The starting design is a nanobody, modeled against the Xre/MbcA/ParS-like toxin-binding domain of a Pseudomonas antitoxin.

The target reads: MLIEFDLNHNDAQALLHHCTEHQPSSEDFRENARLREALETLAEAINDVMSPREESPKSSETIDPQLLDAAMAIFGDKKSAVDWLSKPLRTLGAKRPRDVSIEHALTLLARIEHGFGA

The nanobody begins as: QVQLVESGGGSVQAGGSLRLSCAASGSISSLDAMGWYRQAPGKQRELVAAIFRYGRTKYADFVKGRFTISRDNAKNTVYLQMNSLKPEDTAVYYCKALDVNYKYGYLGYDYWGQGTQVTVSS

Computed backbone of the complex, before any changes:
Amino acid sequence: MLIEFDLNHNDAQALLHHCTEHQPSSEDFRENARLREALETLAEAINDVMSPREESPKSSETIDPQLLDAAMAIFGDKKSAVDWLSKPLRTLGAKRPRDVSIEHALTLLARIEHGFGA
Amino acid sequence: QVQLVESGGGSVQAGGSLRLSCAASGSISSLDAMGWYRQAPGKQRELVAAIFRYGRTKYADFVKGRFTISRDNAKNTVYLQMNSLKPEDTAVYYCKALDVNYKYGYLGYDYWGQGTQVTVSS
């Protein structure tokens, strides 16, 4: 069955959060499972729209110097920056920040720094 | 899912000290940043201090060395040591955490605590 919504960004993010965190707990195991599957289907659809896919660069053995410098500015040293850039993130579809487009990775780093700004 | 619970607020005389705690109900090792905001009546919520995943700290200019943020990963807790308190530090203090490894969402998810009141009397 196809259903279409016209949600603003804030409503979409709120709905995505609730779909992700809700744990059905009734006495009816079949209804719990059905609801969980429906919530997962809805969460995936919302997430796909909110996180448009871009083609990622191929993996590289070296980290882009601009990206490394940005991560060092946030985390304080090269070891920490390389560690963060090298860990797969679910918000990146299990890709490492060093393996996605530099614009996407820099946006995520800016989120960390400015999420704790004035 | 992470839940944040603040404690340690209360009333103190000017020049006094308080230590705020923010206990997380989930692992904080997945959190990229944690910190403290405050909001006085009629004012906007403002950053006080932040601590990033690997230990770098950041302070608002008004702190001027009076506050220290720290983290205890074993206790899943972030602290704000507040010294030399002034009446203008009176506010509700909120803990915030950022998880960029959240299962969904383009740029991660913000967690907020319920707030703890700090009152500094002259």
């Amino acid at each position: 069955m196809l259903i279409e919504f016209d949600l603003n960004h804030n409503d979409a993010q709120a709905l995505l959060h609730h779909c992700t965190e809700h744990q059905p707990s009734s006495e009816d195991f079949r209804e719990n499972a059905r609801l969980r599957e429906a919530l997962e289907t809805l969460a995936e659809a919302i997430n796909d729209v909110m996180s448009p896919r871009e083609e990622s660069p191929k993996s590289s053995e070296t980290i882009d110097p601009q990206l490394l410098d940005a991560a060092m500015a946030i985390f304080g040293d090269k070891k920490s920056a390389v560690d963060w850039l090298s860990k797969p993130l679910r918000t990146l579809g299990a890709k490492r920040p060093r393996d996605v487009s530099i614009e996407h990775a820099l946006t995520l780093l800016a989120r960390i720094e400015h999420g704790f700004g004035a | 899912q992470v839940q944040l619970v603040e404690s340690g607020g209360g009333s103190v005389q000017a020049g006094g000290s308080l230590r705020l705690s923010c206990a997380a109900s989930g692992s904080i090792s997945s959190l990229d940043a944690m910190g403290w905001y405050r909001q006085a009546p009629g004012k906007q919520r403002e950053l006080v201090a932040a601590i990033f995943r690997y230990g770098r700290t950041k302070y608002a200019d008004f702190v001027k060395g009076r506050f220290t943020i720290s983290r205890d990963n074993a206790k899943n807790t972030v602290y704000l040591q507040m010294n030399s308190l002034k009446p203008e530090d009176t506010a509700v203090y909120y803990c915030k955490a950022l998880d960029v490894n959240y299962k969904y969402g383009y740029l991660g998810y913000d967690y907020w605590g319920q707030g703890t009141q700090v009152t500094v009397s002259s």

Numbering runs sequentially along each chain, with no antibody scheme. The binder's Ala33, Tyr37, Leu47, Ala50, Lys96 and Leu98 gather around the target's Phe116, at the end of a helix. CDR2 lies against the target's helical residues from Ala73 to Trp84, while CDR3 follows the target loop carrying Arg90 and Thr91. Nothing here is measured in a lab: the structures are predicted, and every effect is judged by computation. Each variant is compared with its parent, the best design up to that point.

We begin in CDR1 with Asp32→Ala, which is predicted to weaken affinity sharply. The aspartate hydrogen-bonds to the target's Trp84 and rests against its Ile112; with alanine, no reliable binding arrangement emerges. A methyl group cannot accept a hydrogen bond, so losing that polar anchor is a likely cause.

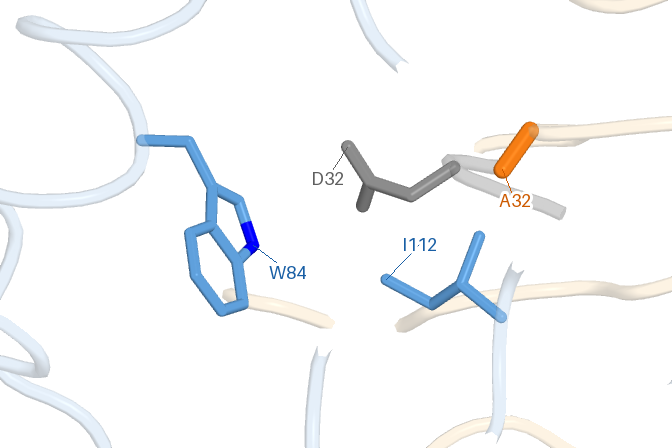
Asp32→Ala is shown beside the target's Trp84 and Ile112, with the old side chain gray, the new one orange and target residues blue. The close-ups each come from a single predicted structure, whose polar contacts are dashed; the description keeps to bonds found in a majority of the models.

The binder with Gly105→Glu, in CDR3, should bind about as avidly as the parent. Both residues hydrogen-bond to the target's Thr91 through their backbone, which probably explains why an added side chain matters little. The parent stays.

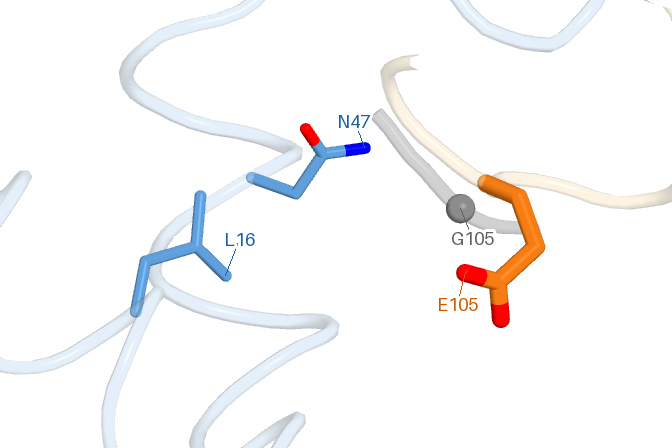
Gly105→Glu is shown with the target's Leu16 and Asn47.

Next we model Gly35→Lys in CDR1 together with Asn101→His in CDR3, and the pair appears to impair binding severely. In the parent, Gly35 just grazes the target's Phe116, while Asn101 lies against the target's Leu89 and hydrogen-bonds with Arg90. The variant has no dependable placement. Lysine may crowd the space near Phe116, or histidine may disturb the loop contact; we cannot separate the two.

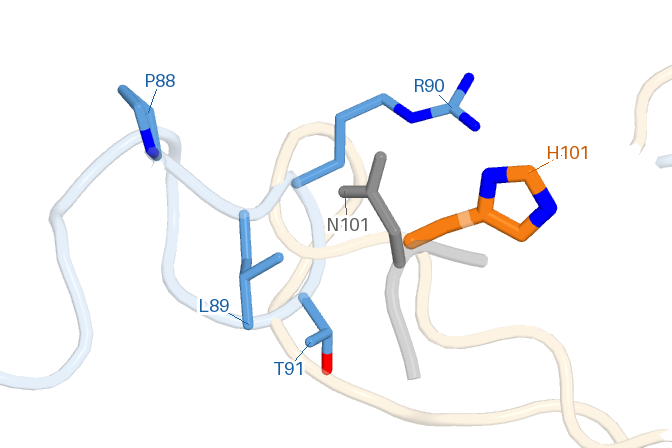
Asn101→His is overlaid on the parent's pose, near the target's Pro88, Leu89, Arg90 and Thr91.

What Asn101→Leu produces, by prediction, is weaker binding. Leucine is close to asparagine in size but has no amide. The hydrogen bonds with the target's Arg90 disappear, leaving only glancing contact with its Leu89 and Leu108, and the binder's Tyr106 loses its backbone bond to the target's Thr91. The amide seems to help hold CDR3 along this loop.

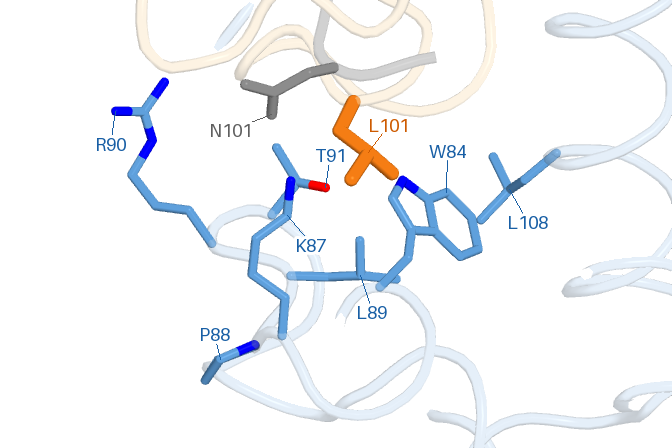
Asn101→Leu is shown among target residues including Leu89, Arg90, Thr91 and Leu108.

One position along, Tyr102→Gly makes the nanobody bind no differently, as far as the model can tell. The tyrosine only brushes the target's Thr20, Arg90 and Thr91, and the glycine makes a backbone hydrogen bond to Arg90. The ring apparently contributes little here, and we keep the parent.

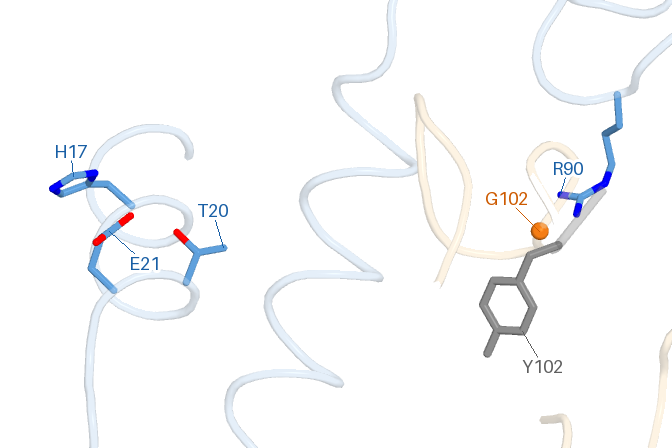
Tyr102→Gly is shown with the target's His17, Thr20, Glu21 and Arg90.

The Asn101→Tyr variant's affinity is estimated to be lower than the parent's. Asparagine's contacts with the target's Leu89 and Arg90 give way to an uncertain pose, so we have no new contacts to read. Together with leucine, this suggests that the position suits a compact amide able to bond to the target's backbone.

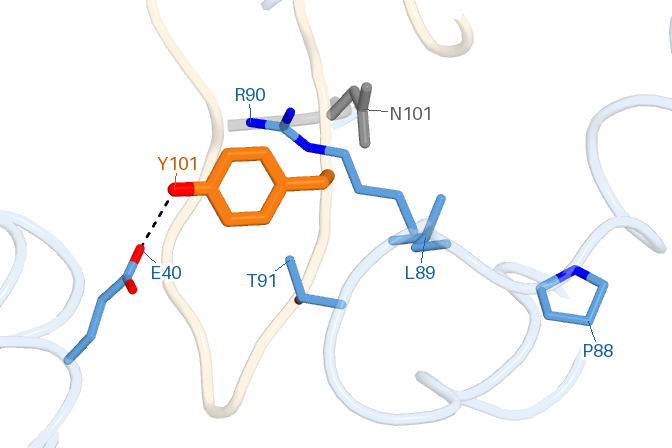
Asn101→Tyr is shown with the target's Glu40 and its loop from Pro88 to Thr91.

In CDR2, Lys58→Asn improves predicted affinity. Asparagine keeps the hydrogen bond that lysine makes to the backbone of the target's Phe116, and also settles against Gly117. A short, neutral side chain may fit this exposed backbone better than a long, flexible one. The binder's Lys96 gives up its hydrogen bond to the target's Gly115, but the balance is favorable, and this variant becomes the parent.

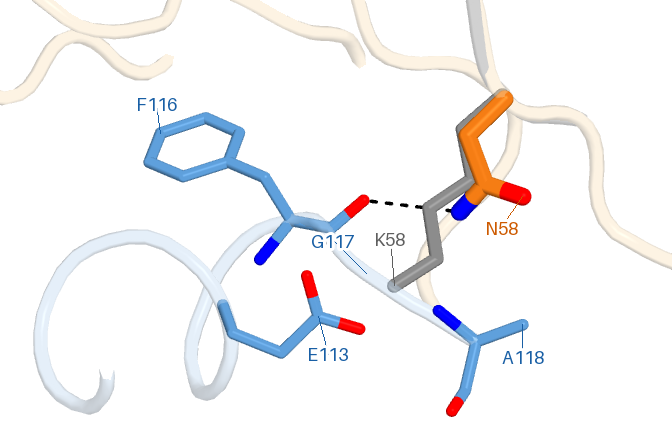
Lys58→Asn is shown beside the target's Glu113, Phe116, Gly117 and Ala118.

With Val100→Ile in CDR3, the binder should bind more avidly than the parent. Valine touches the target's Leu89, Leu108 and Ile112, and bonds to Thr91 through its backbone. Isoleucine gives up Leu89 and Thr91, keeps Leu108 and Ile112, and reaches Arg111. Its extra carbon plausibly fills the largely nonpolar face of that helix better. We carry it forward with Asn58.

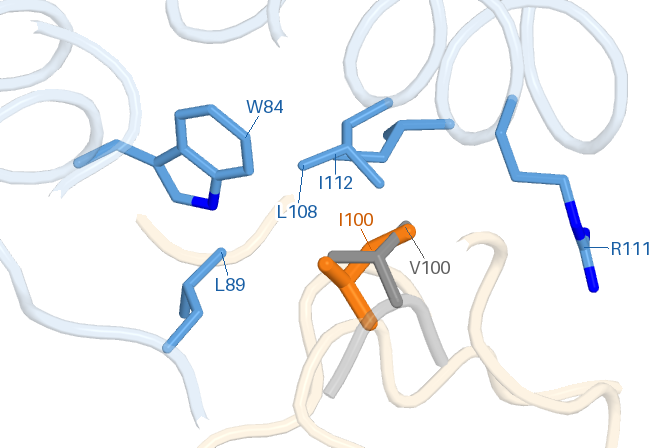
Val100→Ile is shown with the target's Trp84, Leu89, Leu108, Arg111 and Ile112.

Now we model Ala97→Val, at the base of CDR3, and it appears to impair binding greatly. Either residue scarcely reaches the target's Phe116, yet the pose shifts: the binder's Phe52 loses contact with Phe116, and Asn58 loses its hydrogen bond there. The effect looks indirect, perhaps because a branched side chain moves neighboring binder residues.

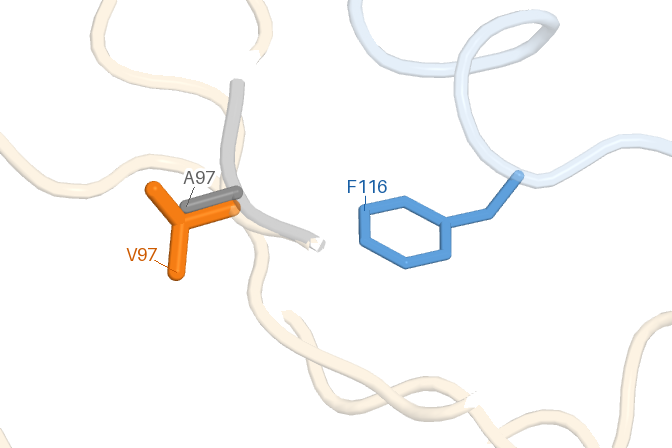
Ala97→Val is shown near the target's Phe116, with the parent overlaid on the variant's pose.

Further along CDR3, Tyr106→Phe yields essentially unaltered binding in the model. The backbone hydrogen bond to the target's Thr91 survives, while the ring moves from the target's Pro52 to its His104 and Thr107. The hydroxyl seems dispensable, but removing it brings no clear gain, so tyrosine stays.

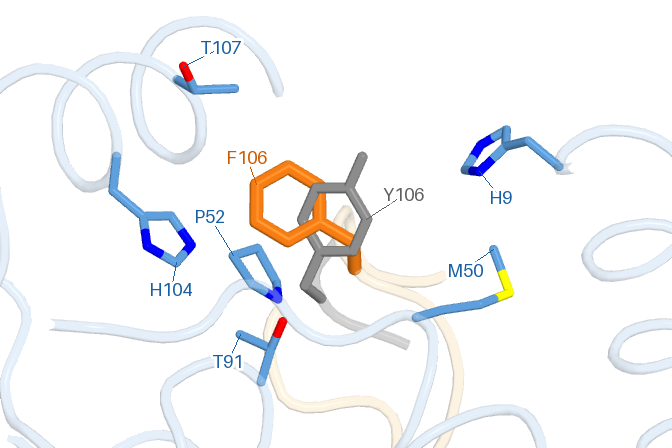
Tyr106→Phe is shown among target residues including Pro52, Thr91, His104 and Thr107.

Back in CDR2, Tyr54→Ile is expected to make the nanobody bind far worse. The tyrosine nestles among the target's Phe75, Ser80, Asp83 and Trp84, hydrogen-bonding to Asp83 and to the backbone of Trp84. With isoleucine, the model cannot place the binder convincingly. This partly aromatic, partly polar patch probably needs the ring, the hydroxyl or both.

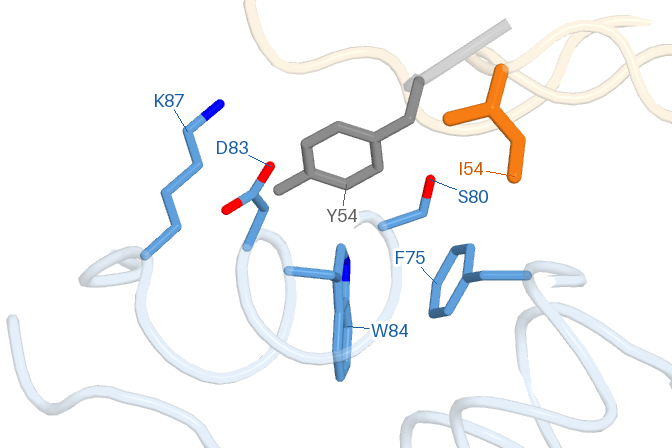
Tyr54→Ile is shown with the target's Phe75, Ser80, Asp83, Trp84 and Lys87.

For Lys96→Glu, in CDR3, the estimated affinity is far below the parent's. Lysine lies against the target's Phe116, and the glutamate variant finds no trustworthy pose. Backbone carbonyls at the end of a helix generally favor a nearby positive charge, so a shorter, negative side chain may be both repelled and less able to cover the ring.

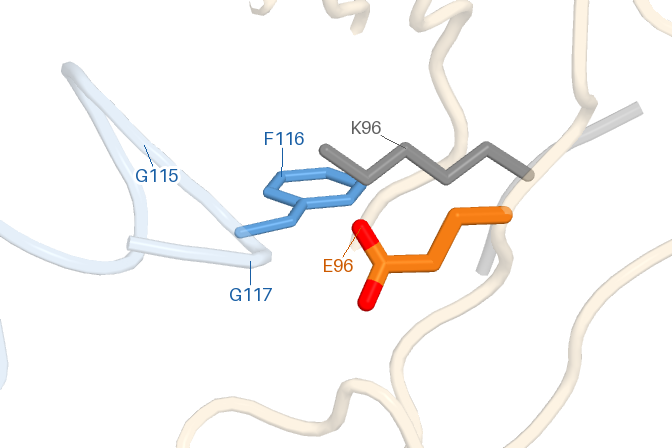
Lys96→Glu is shown beside the target's Gly115, Phe116 and Gly117.

Asn58→Lys, restoring the original residue now that Ile100 is present, weakens predicted affinity. Lysine keeps the hydrogen bond to the target's Phe116 backbone and forms a salt bridge with Glu113, but loses the contact with Gly117. Asparagine is thus favored in both backgrounds, and an added salt bridge is no guarantee of improvement.

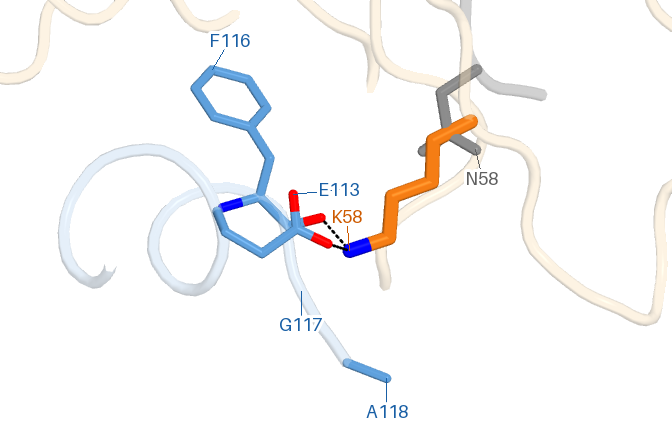
Asn58→Lys is shown with the target's Glu113, Phe116, Gly117 and Ala118.

The binder with Tyr109→Phe, in CDR3, should bind less avidly than the parent. Tyrosine rests on the target's His17 and Glu21, whereas phenylalanine lies on Arg111, and the binder's Asn58 loses its contacts with the target's Phe116 and Gly117. The hydroxyl may help keep the ring by those polar residues, though no hydrogen bond is seen to confirm that.

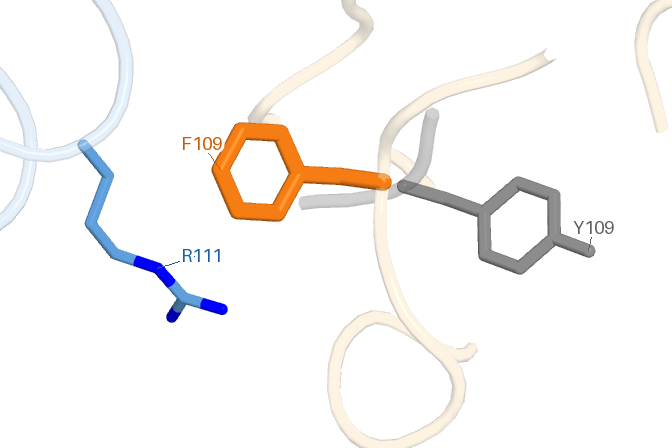
Tyr109→Phe is shown near the target's Arg111, with the parent overlaid on the variant's pose.

Modeled together, Gly35→Ser in CDR1 and Tyr59→Trp in CDR2 appear to impair binding badly. In the parent, Gly35 sits at the fringe of the target's Phe116, and Tyr59 has no consistent target contact. The variant docks differently, with Ser35 hydrogen-bonded to the target's Glu103 and the Trp59 backbone to its Gln66. Either edit could be responsible for the move.

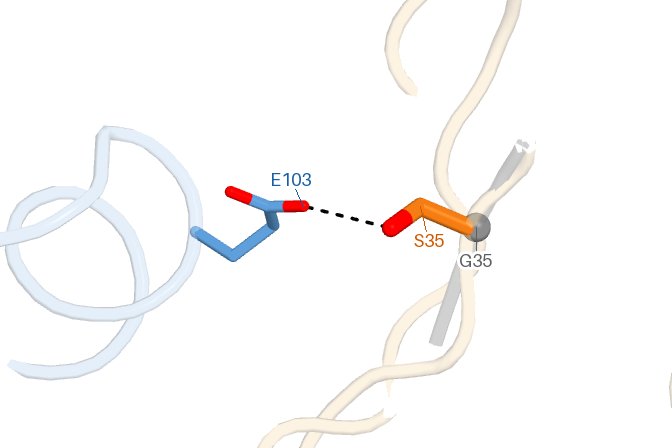
Gly35→Ser is shown with the target's Glu103, with the parent overlaid on the variant's pose.

Pairing Gly35→Pro with Asp110→Glu, in CDR3, produces much weaker predicted binding. The parent has Gly35 near the target's Phe116 and Asp110 in a salt bridge with the target's Arg111; the variant has no well-defined pose. Proline could distort the binder's backbone, and glutamate keeps the charge but changes its reach. Each variant that replaces Gly35 fares very poorly, but always alongside another edit, so the case against those replacements is circumstantial.

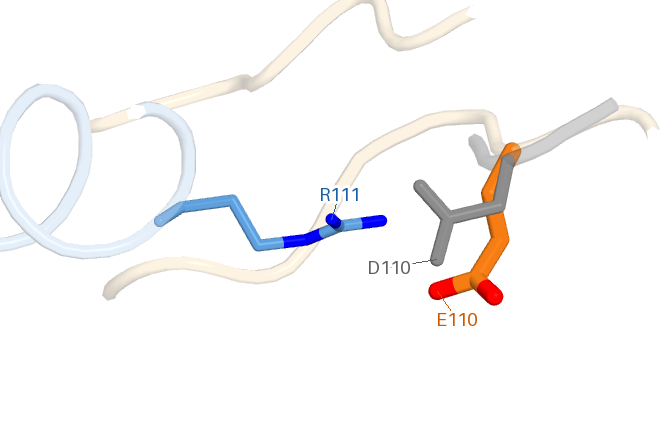
Asp110→Glu is overlaid on the parent's pose, beside the target's Arg111.

Arg53→Met in CDR2, combined with Leu107→Pro in CDR3, is predicted to make the nanobody bind better. Arginine places a positive charge near the target's Lys87, while neutral methionine only skims Phe75, Trp84 and Lys87. Proline loses leucine's packing on the target's Arg111 but retains the backbone hydrogen bond. New backbone bonds link the binder's Gly108 to that arginine, and its Gly105 to the backbone of the target's Thr91. Relieved repulsion and a stiffer loop are both plausible reasons, and neither is tested alone. Both edits are kept.

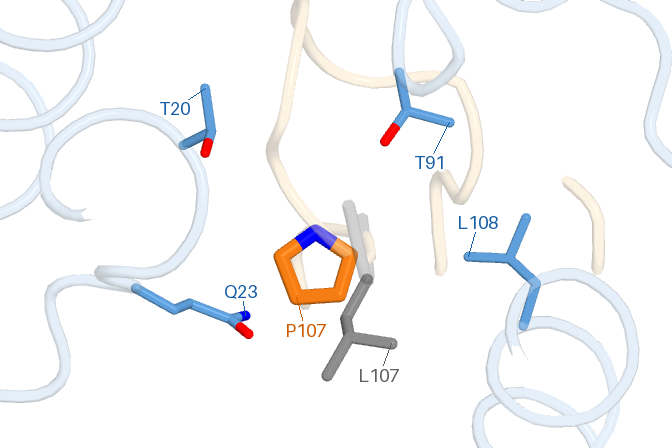
Leu107→Pro is shown with the target's Thr20, Gln23, Thr91 and Leu108, with the parent overlaid on the variant's pose.

That variant is the best design overall. It carries Arg53→Met, Lys58→Asn, Val100→Ile and Leu107→Pro, has a confidently modeled interface, and is predicted to bind far better than the starting design.

Its sequence is: QVQLVESGGGSVQAGGSLRLSCAASGSISSLDAMGWYRQAPGKQRELVAAIFMYGRTNYADFVKGRFTISRDNAKNTVYLQMNSLKPEDTAVYYCKALDINYKYGYPGYDYWGQGTQVTVSS

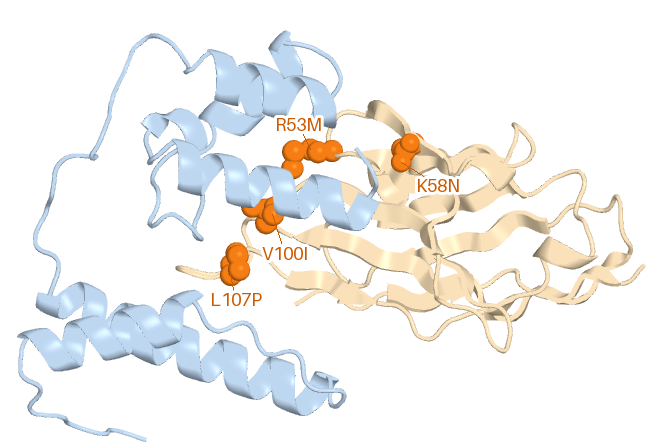
The whole final complex is shown with the target pale blue, the binder pale orange and the side chains that differ from the start as orange spheres.

So what does this target want from a binder? Around the target's Phe116, the predictions favor a snug cradle, with lysine at binder position 96, a small alanine at 97 and asparagine at 58 to meet the target's backbone. At the target's Trp84, they favor hydrogen bonds from the binder's Asp32 and Tyr54, with the tyrosine ring lying against the helix. The target's Leu108 and Ile112 suit isoleucine at binder position 100. Its Arg90 and Thr91 loop suits asparagine at 101 and a CDR3 backbone free to hydrogen-bond along it, while the side chains at 102, 105 and 106 tolerate the changes tried.

The predictions also favor keeping Tyr109, and adopting Met53 and Pro107 as a pair. Gly35 and the Asp110 salt bridge to the target's Arg111 are best preserved, though neither is tested alone. They argue against a negative charge at binder position 96, added bulk at 97, and replacing the polar side chains at 32, 54 or 101 with nonpolar ones.